User: This minibinder is designed against a PqqD family protein from Sphingomonas. How does the starting design sit on it?

Target: MTIRQAAIGPDTIVVRNPDMPATCVDEELVILNVETGRYVGLDSIGRRIWDAIEMPTRVGDLCTSLAREFRGDAAAVEEDTTAFLHELAREALIGIQA

Starting design: DILLKLLRLLARRARRVPFVNFGGGWFALFVFDKEDIQEVLEEYPGEEREEVKEAFKELFEPIFEEFERQ

The two are predicted to dock like this:
């Protein structure tokens, strides 16, 4: 059995999958996954991360930026951000490059 | 305001990643479909439901139409 979920670490590059229509609801975002027909809702913080990865993004750089912007422990912010990115990947909204 | 409440109700039905370390313990991500939307709308009291329904219809139609076009 092959591990289907790639581990996300600081050198991992994440890339948004193209052609996923999205619309804003106040400060939040709703994305339609055209492959599954499901909607993915992001709150204002999730939307901030989604916007930050519009271009291929190194996870380490993303986490450093988020820790600086938000009042939080850097390692703990990395944990939350990594979990969020895994969920986006699980919903096929992002791809993971080495 | 009313759409935000609806999204929060939808978020309760979904897999969530809390952003505790971003200072709030908020939901960052939740997953739902059109059936979930209808179920939540039925829980709203009368007049509010119609307002939220119209707002959702206006907001979601461009997404749905784009999906159907492709």

Advisor: The binder's second strand pairs with the target's backbone at Y39, G41 and D43. A binder loop reaches the target helices around I45 and D80, while the binder's first and third helices cover target residues including P21, V25 and V30. All structures and binding changes here are computed predictions, not measurements. Each trial is compared with the template, the best design so far.

User: What happens with F to P at position 27 and F to W at position 56?

Advisor: Binder F27, in a loop, only grazes target D43, and F56, in the third helix, has no steady contact. The pair is predicted to stabilize the complex and enters the template. P27 still grazes D43, while W56 reaches target V30 and Y39. The larger ring plausibly bridges a gap, though neither replacement is tested alone.

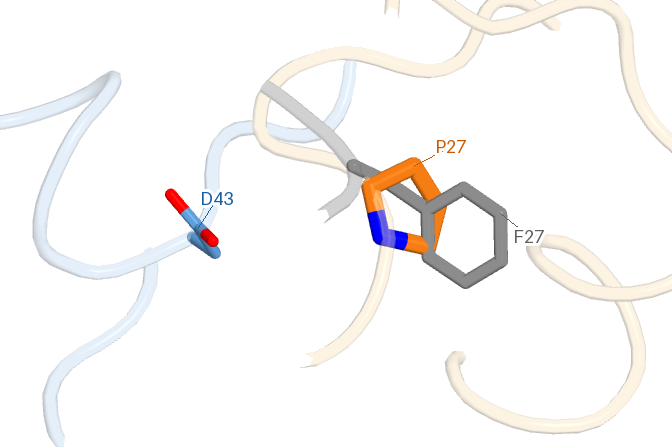
F to P at position 27 near target D43, with the old side chain gray, the new one orange and target residues blue. Throughout, dashed lines are the polar contacts of just the one model drawn; some don't hold up in repeat predictions, and the text doesn't count them.

User: How about P to N at position 27 with F to Y at position 32?

Advisor: Binder P27 skims target D43, and F32, in the second strand, lies against target Y39 and pairs with its backbone. Predicted binding is greatly reduced, so the template stays. The model cannot place this binder with confidence, leaving no contacts to explain the loss or show which replacement is responsible.

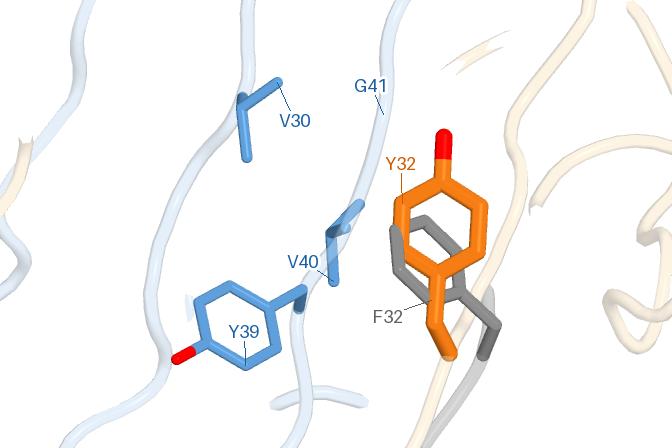
F to Y at position 32, with target V30, Y39, V40 and G41.

User: And P to V at position 18 with I to L at position 63?

Advisor: Binder P18, in the first strand, makes no lasting contact, while I63, in the third helix, touches target P21. Predicted binding is improved, and both are kept. V18 meets target A83, F84 and E87, and L63 extends its reach to target A22 and T23. Valine suits a strand and leucine a helix, and the added packing at either site may contribute.

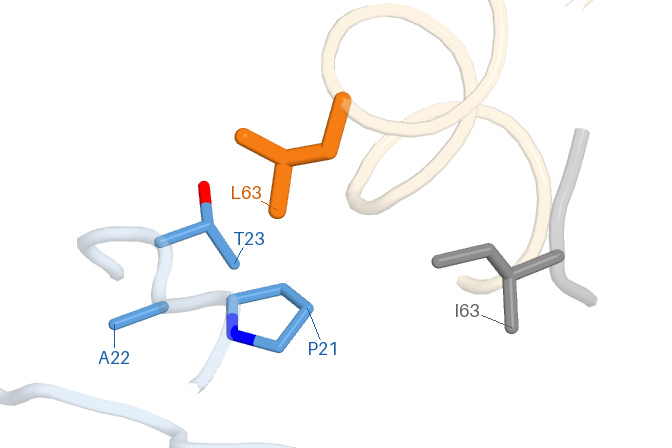
I to L at position 63, with the old binder laid onto the new pose and target P21, A22 and T23.

User: What does A to P at position 28 do?

Advisor: Binder A28, in the second strand, forms a backbone hydrogen bond with target D43 and touches target F84. This replacement is predicted to destabilize the complex greatly and is dropped. The hydrogen bond survives, but the F84 contact goes, as does binder R16's salt bridge to target E87. Proline's rigid ring may fit this strand poorly.

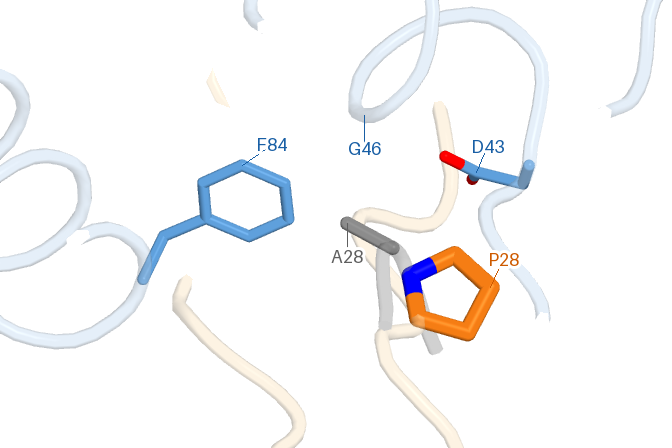
A to P at position 28, with target D43, G46 and F84.

User: What about F to V at position 22 with A to M at position 28?

Advisor: Binder F22 nestles from its loop among target I45, I49, F70 and V77, and A28 contacts target D43 and F84. The trial reduces predicted binding, leaving the template as it is. V22 reaches only F70, and M28 keeps the backbone bond but loses F84. Valine may underfill the hydrophobic patch, or methionine may be too long for its site.

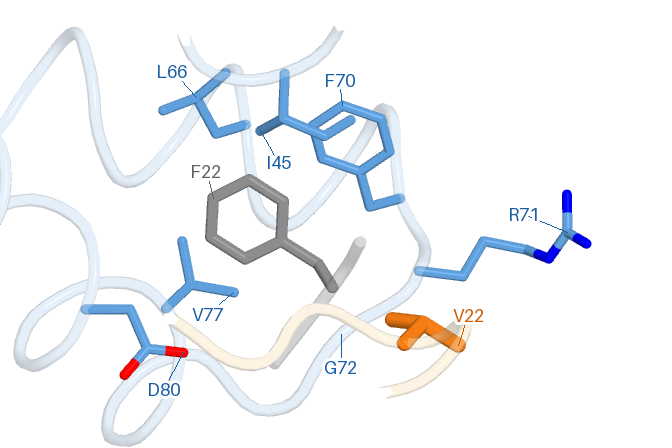
F to V at position 22, with target I45, L66, F70, R71, G72, V77 and D80.

User: How do F to N at position 19 and L to I at position 29 fare?

Advisor: Binder F19, in a loop, brushes target D80. L29, in the second strand, sits among target V40, L42, F84, E87 and L88. Together the replacements are predicted to destabilize the complex, and neither is kept. Both positions retain their partners, so their own contacts do not explain the result. Elsewhere, binder V18 loses target F84, hinting at a shifted fit.

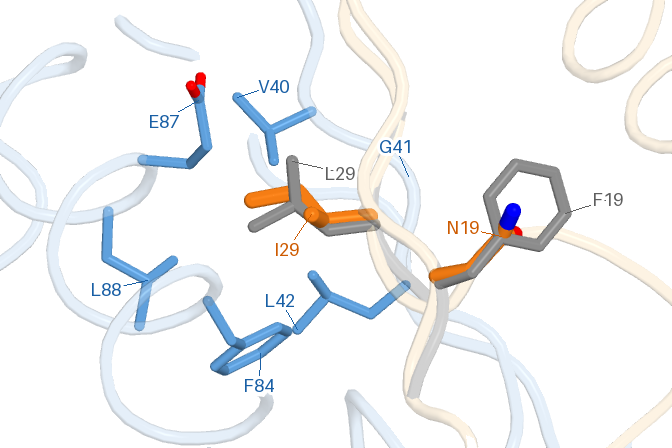
L to I at position 29 and F to N at position 19, with target V40, G41, L42, F84, E87 and L88.

User: What comes of V to F at position 20?

Advisor: Binder V20, in the same loop, touches only target D80. Phenylalanine is predicted to stabilize the complex and joins the template. Its ring contacts target I45, I49, D80, T81 and F84. It probably fills a largely hydrophobic pocket between target helices that valine is too short to reach.

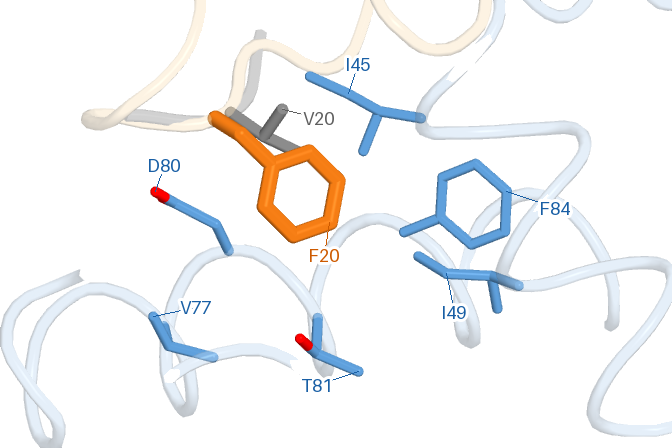
V to F at position 20, with target I45, I49, V77, D80, T81 and F84.

User: And V to M at position 18?

Advisor: Binder V18 rests against target A83, F84 and E87. With methionine, predicted binding is reduced, so valine stays. M18 trades E87 for target D80, and binder F20 loses target T81. The longer, more flexible side chain may disturb the neighboring ring's fit.

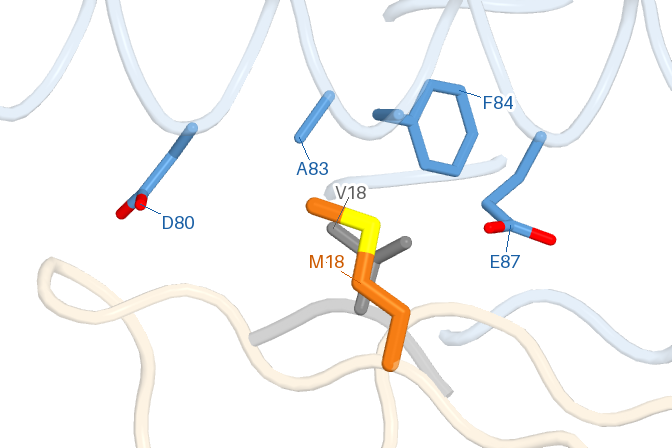
V to M at position 18, with target D80, A83, F84 and E87.

User: What about L to W at position 29 with F to L at position 30?

Advisor: Binder L29 occupies the hollow around target V40, L42, F84 and L88, while F30 covers target G41 and bonds to its backbone. The prediction is a large destabilization, and both are discarded. W29 loses L88 and touches target E91 instead. L30 keeps the backbone bond but no longer covers G41. Either a crowded hollow or an uncovered glycine could be responsible.

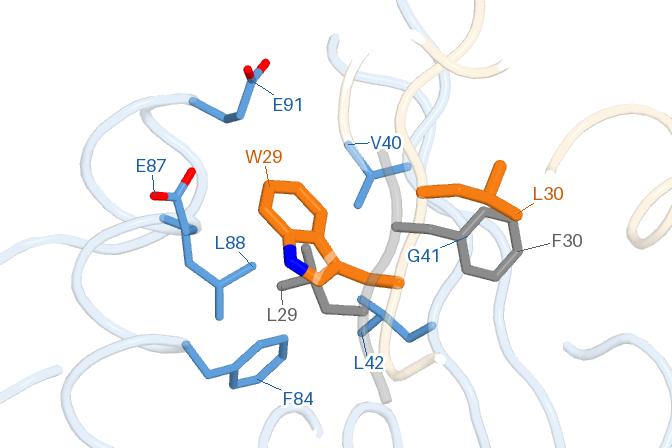
L to W at position 29 and F to L at position 30, with target V40, G41, L42, F84, E87, L88 and E91.

User: What does F to L at position 30 do alone?

Advisor: Binder F30 lays its ring over target G41. Predicted binding is again greatly reduced, and the template is unchanged. L30 holds the backbone bond but loses the packing. Glycine has no side chain, so it leaves a flat surface that a ring probably covers better. This replacement alone could account for the previous result, leaving tryptophan's effect there uncertain.

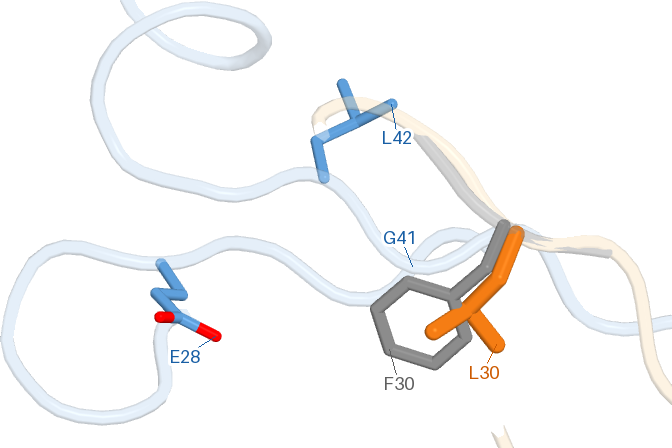
F to L at position 30, with target E28, G41 and L42.

User: How about P to E at position 62?

Advisor: Binder P62, in the third helix, has no consistent target partner. The replacement improves predicted binding and is carried forward. E62 hydrogen-bonds to target T23, and binder L63 gains packing, including with target Y39, although binder F60 loses some. Both the new bond and the removal of a proline from the helix may help.

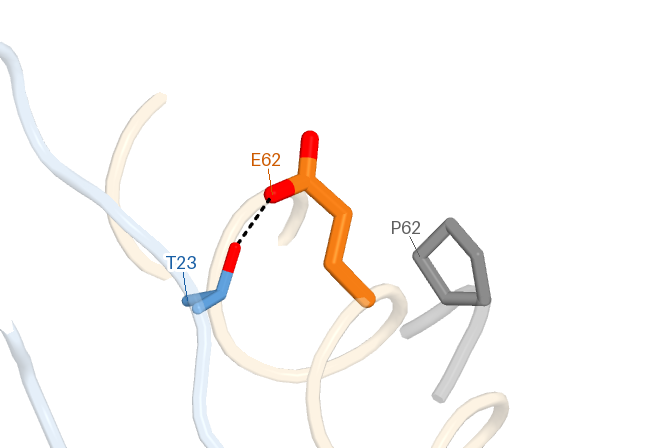
P to E at position 62, with the old binder laid onto the new pose and target T23.

User: What does A to P at position 28 do in this template?

Advisor: Binder A28 now touches target I45 as well as F84, and still bonds to target D43. Proline is predicted to destabilize the complex, less severely than before, and alanine stays. P28 keeps D43 and F84 but loses I45. With the methionine trial, this suggests a tight site suited to a small, unconstrained residue.

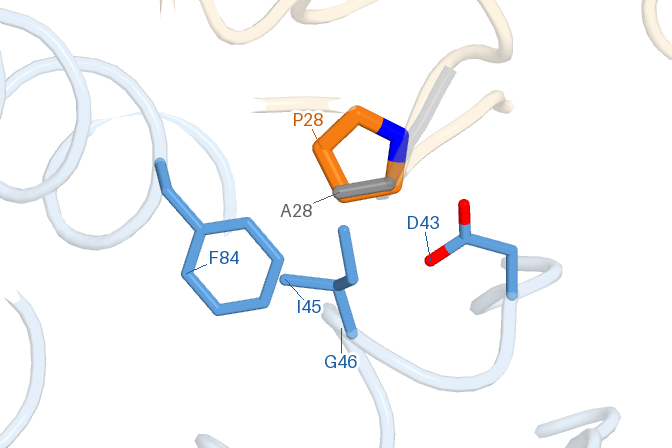
A to P at position 28, with target D43, I45, G46 and F84.

User: And L to I at position 29 by itself?

Advisor: Binder L29 contacts target V40, L42, F84, E87 and L88. Predicted binding is reduced, so leucine remains. I29 has the same partners, but binder A28 loses target I45 and binder N21 loses target A76. Isoleucine branches closer to the backbone, which may shift how the strand sits.

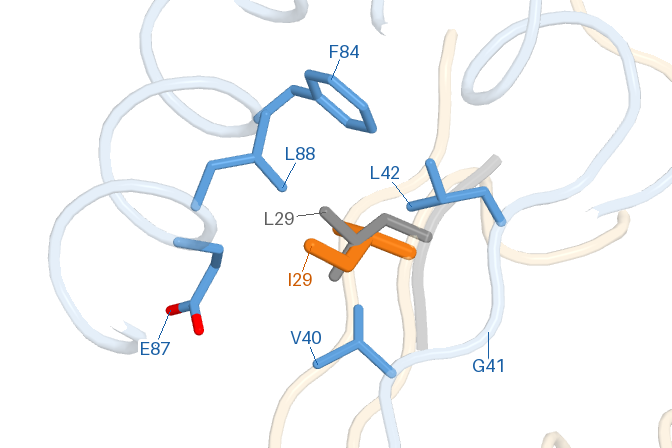
L to I at position 29, with target V40, G41, L42, F84, E87 and L88.

User: What happens with F to D at position 30?

Advisor: Binder F30 both covers target G41 and pairs with its backbone. Aspartate is predicted to destabilize the complex greatly and is not adopted. D30 preserves only the backbone bond. Since uncharged leucine also fares poorly, the missing ring is the likely common cause, with charge a possible extra cost.

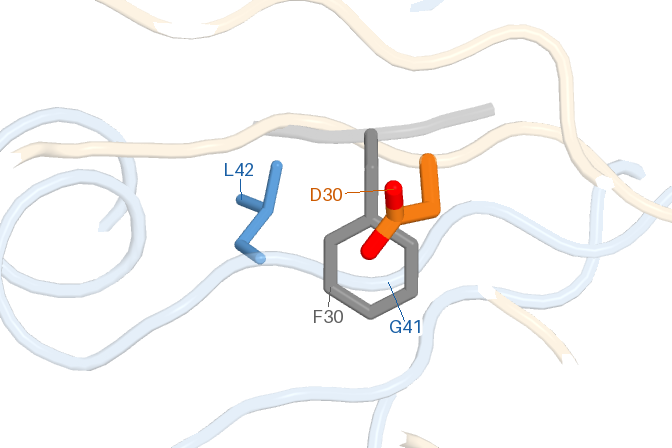
F to D at position 30, with target G41 and L42.

User: What about K to E at position 34 with E to Q at position 66?

Advisor: Binder K34, in the second helix, has no stable contact, and E66, in the third, touches target P21. Predicted binding is improved, and the template takes both. E34 lies against target Y39 and hydrogen-bonds to it. Q66 keeps P21 and adds a hydrogen bond to the backbone of target A22. Glutamate can accept a bond from tyrosine's hydroxyl, and glutamine can donate one where glutamate cannot, so either may contribute.

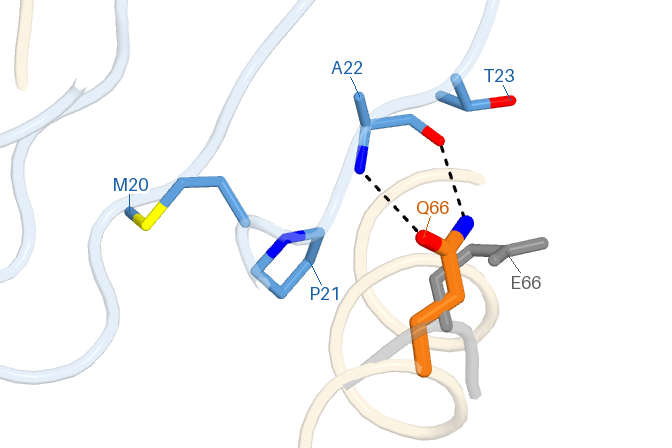
E to Q at position 66, with target M20, P21, A22 and T23.

User: How do F to K at position 19 and D to R at position 33 fare?

Advisor: Both are binder loop residues with only glancing contacts, F19 with target D80 and D33 with target G37, R38 and Y39. Predicted binding is essentially unchanged, and the template stands. K19 still only brushes D80. R33 lies against target R38, where repulsion between like charges may offset the added packing.

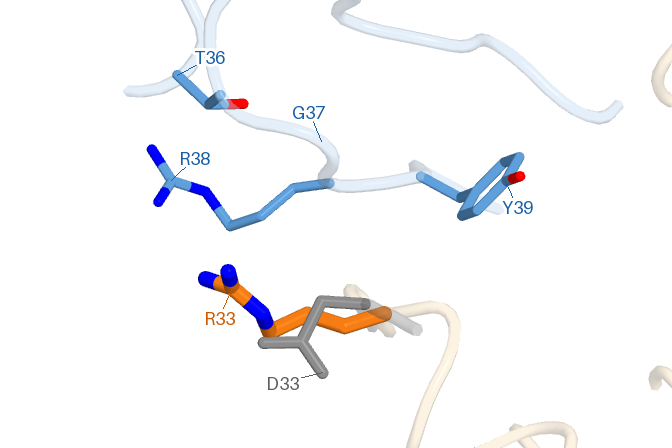
D to R at position 33, with target T36, G37, R38 and Y39.

User: And L to I at position 29 with D to G at position 33?

Advisor: Binder L29 fills the hollow by target L42, F84 and L88, and D33 skims target G37, R38 and Y39. The combination is predicted to destabilize the complex and is set aside. I29 keeps leucine's partners, G33 grazes only Y39, and binder A28 again loses target I45. Isoleucine alone reduces predicted binding, so glycine's share is unclear.

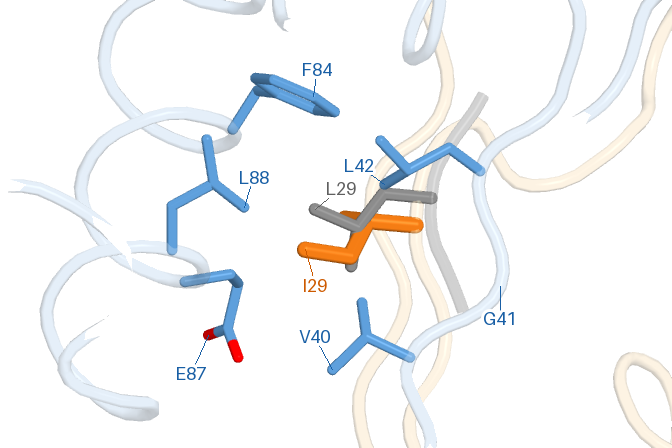
L to I at position 29, with target V40, G41, L42, F84, E87 and L88.

User: Which design is best overall?

Advisor: It is the template carrying V18, F20, P27, E34, W56, E62, L63 and Q66. Its modelled interface is confident, and predicted binding is greatly improved over the start.

Final design: DILLKLLRLLARRARRVVFFNFGGGWPALFVFDEEDIQEVLEEYPGEEREEVKEAWKELFEELFEQFERQ

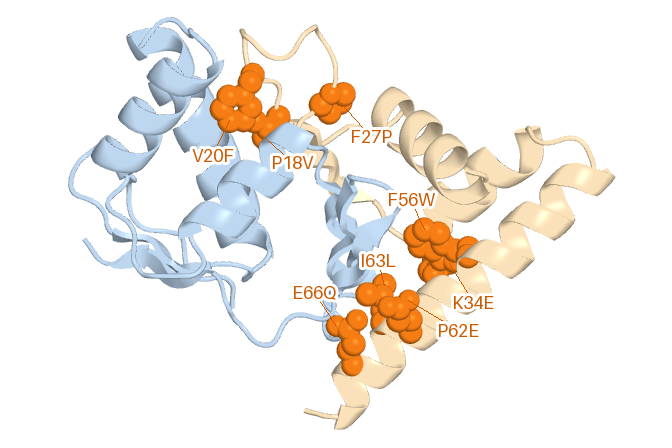
The whole final complex, with the target pale blue, the binder pale orange and side chains that differ from the start as orange spheres.

User: What does this target want from a binder?

Advisor: The predictions favor a strand paired with target Y39, G41 and D43, carrying alanine at binder position 28, leucine at 29 and phenylalanine at 30. Binder F32, lying against target Y39, is also retained. Beside the strand, they favor phenylalanine at binder position 20 in the pocket by target I45, I49 and F84, with compact valine at 18.

Around this core, they favor glutamate at binder position 62, bonding to target T23. Support for binder F22, P27, W56 and L63, and for hydrogen bonds from binder E34 and Q66, comes only from paired replacements. Binder positions 19 and 33 appear more tolerant.

The predictions disfavor proline at binder position 28, isoleucine at 29, methionine at 18 and, especially, giving up the ring at 30 that covers target G41.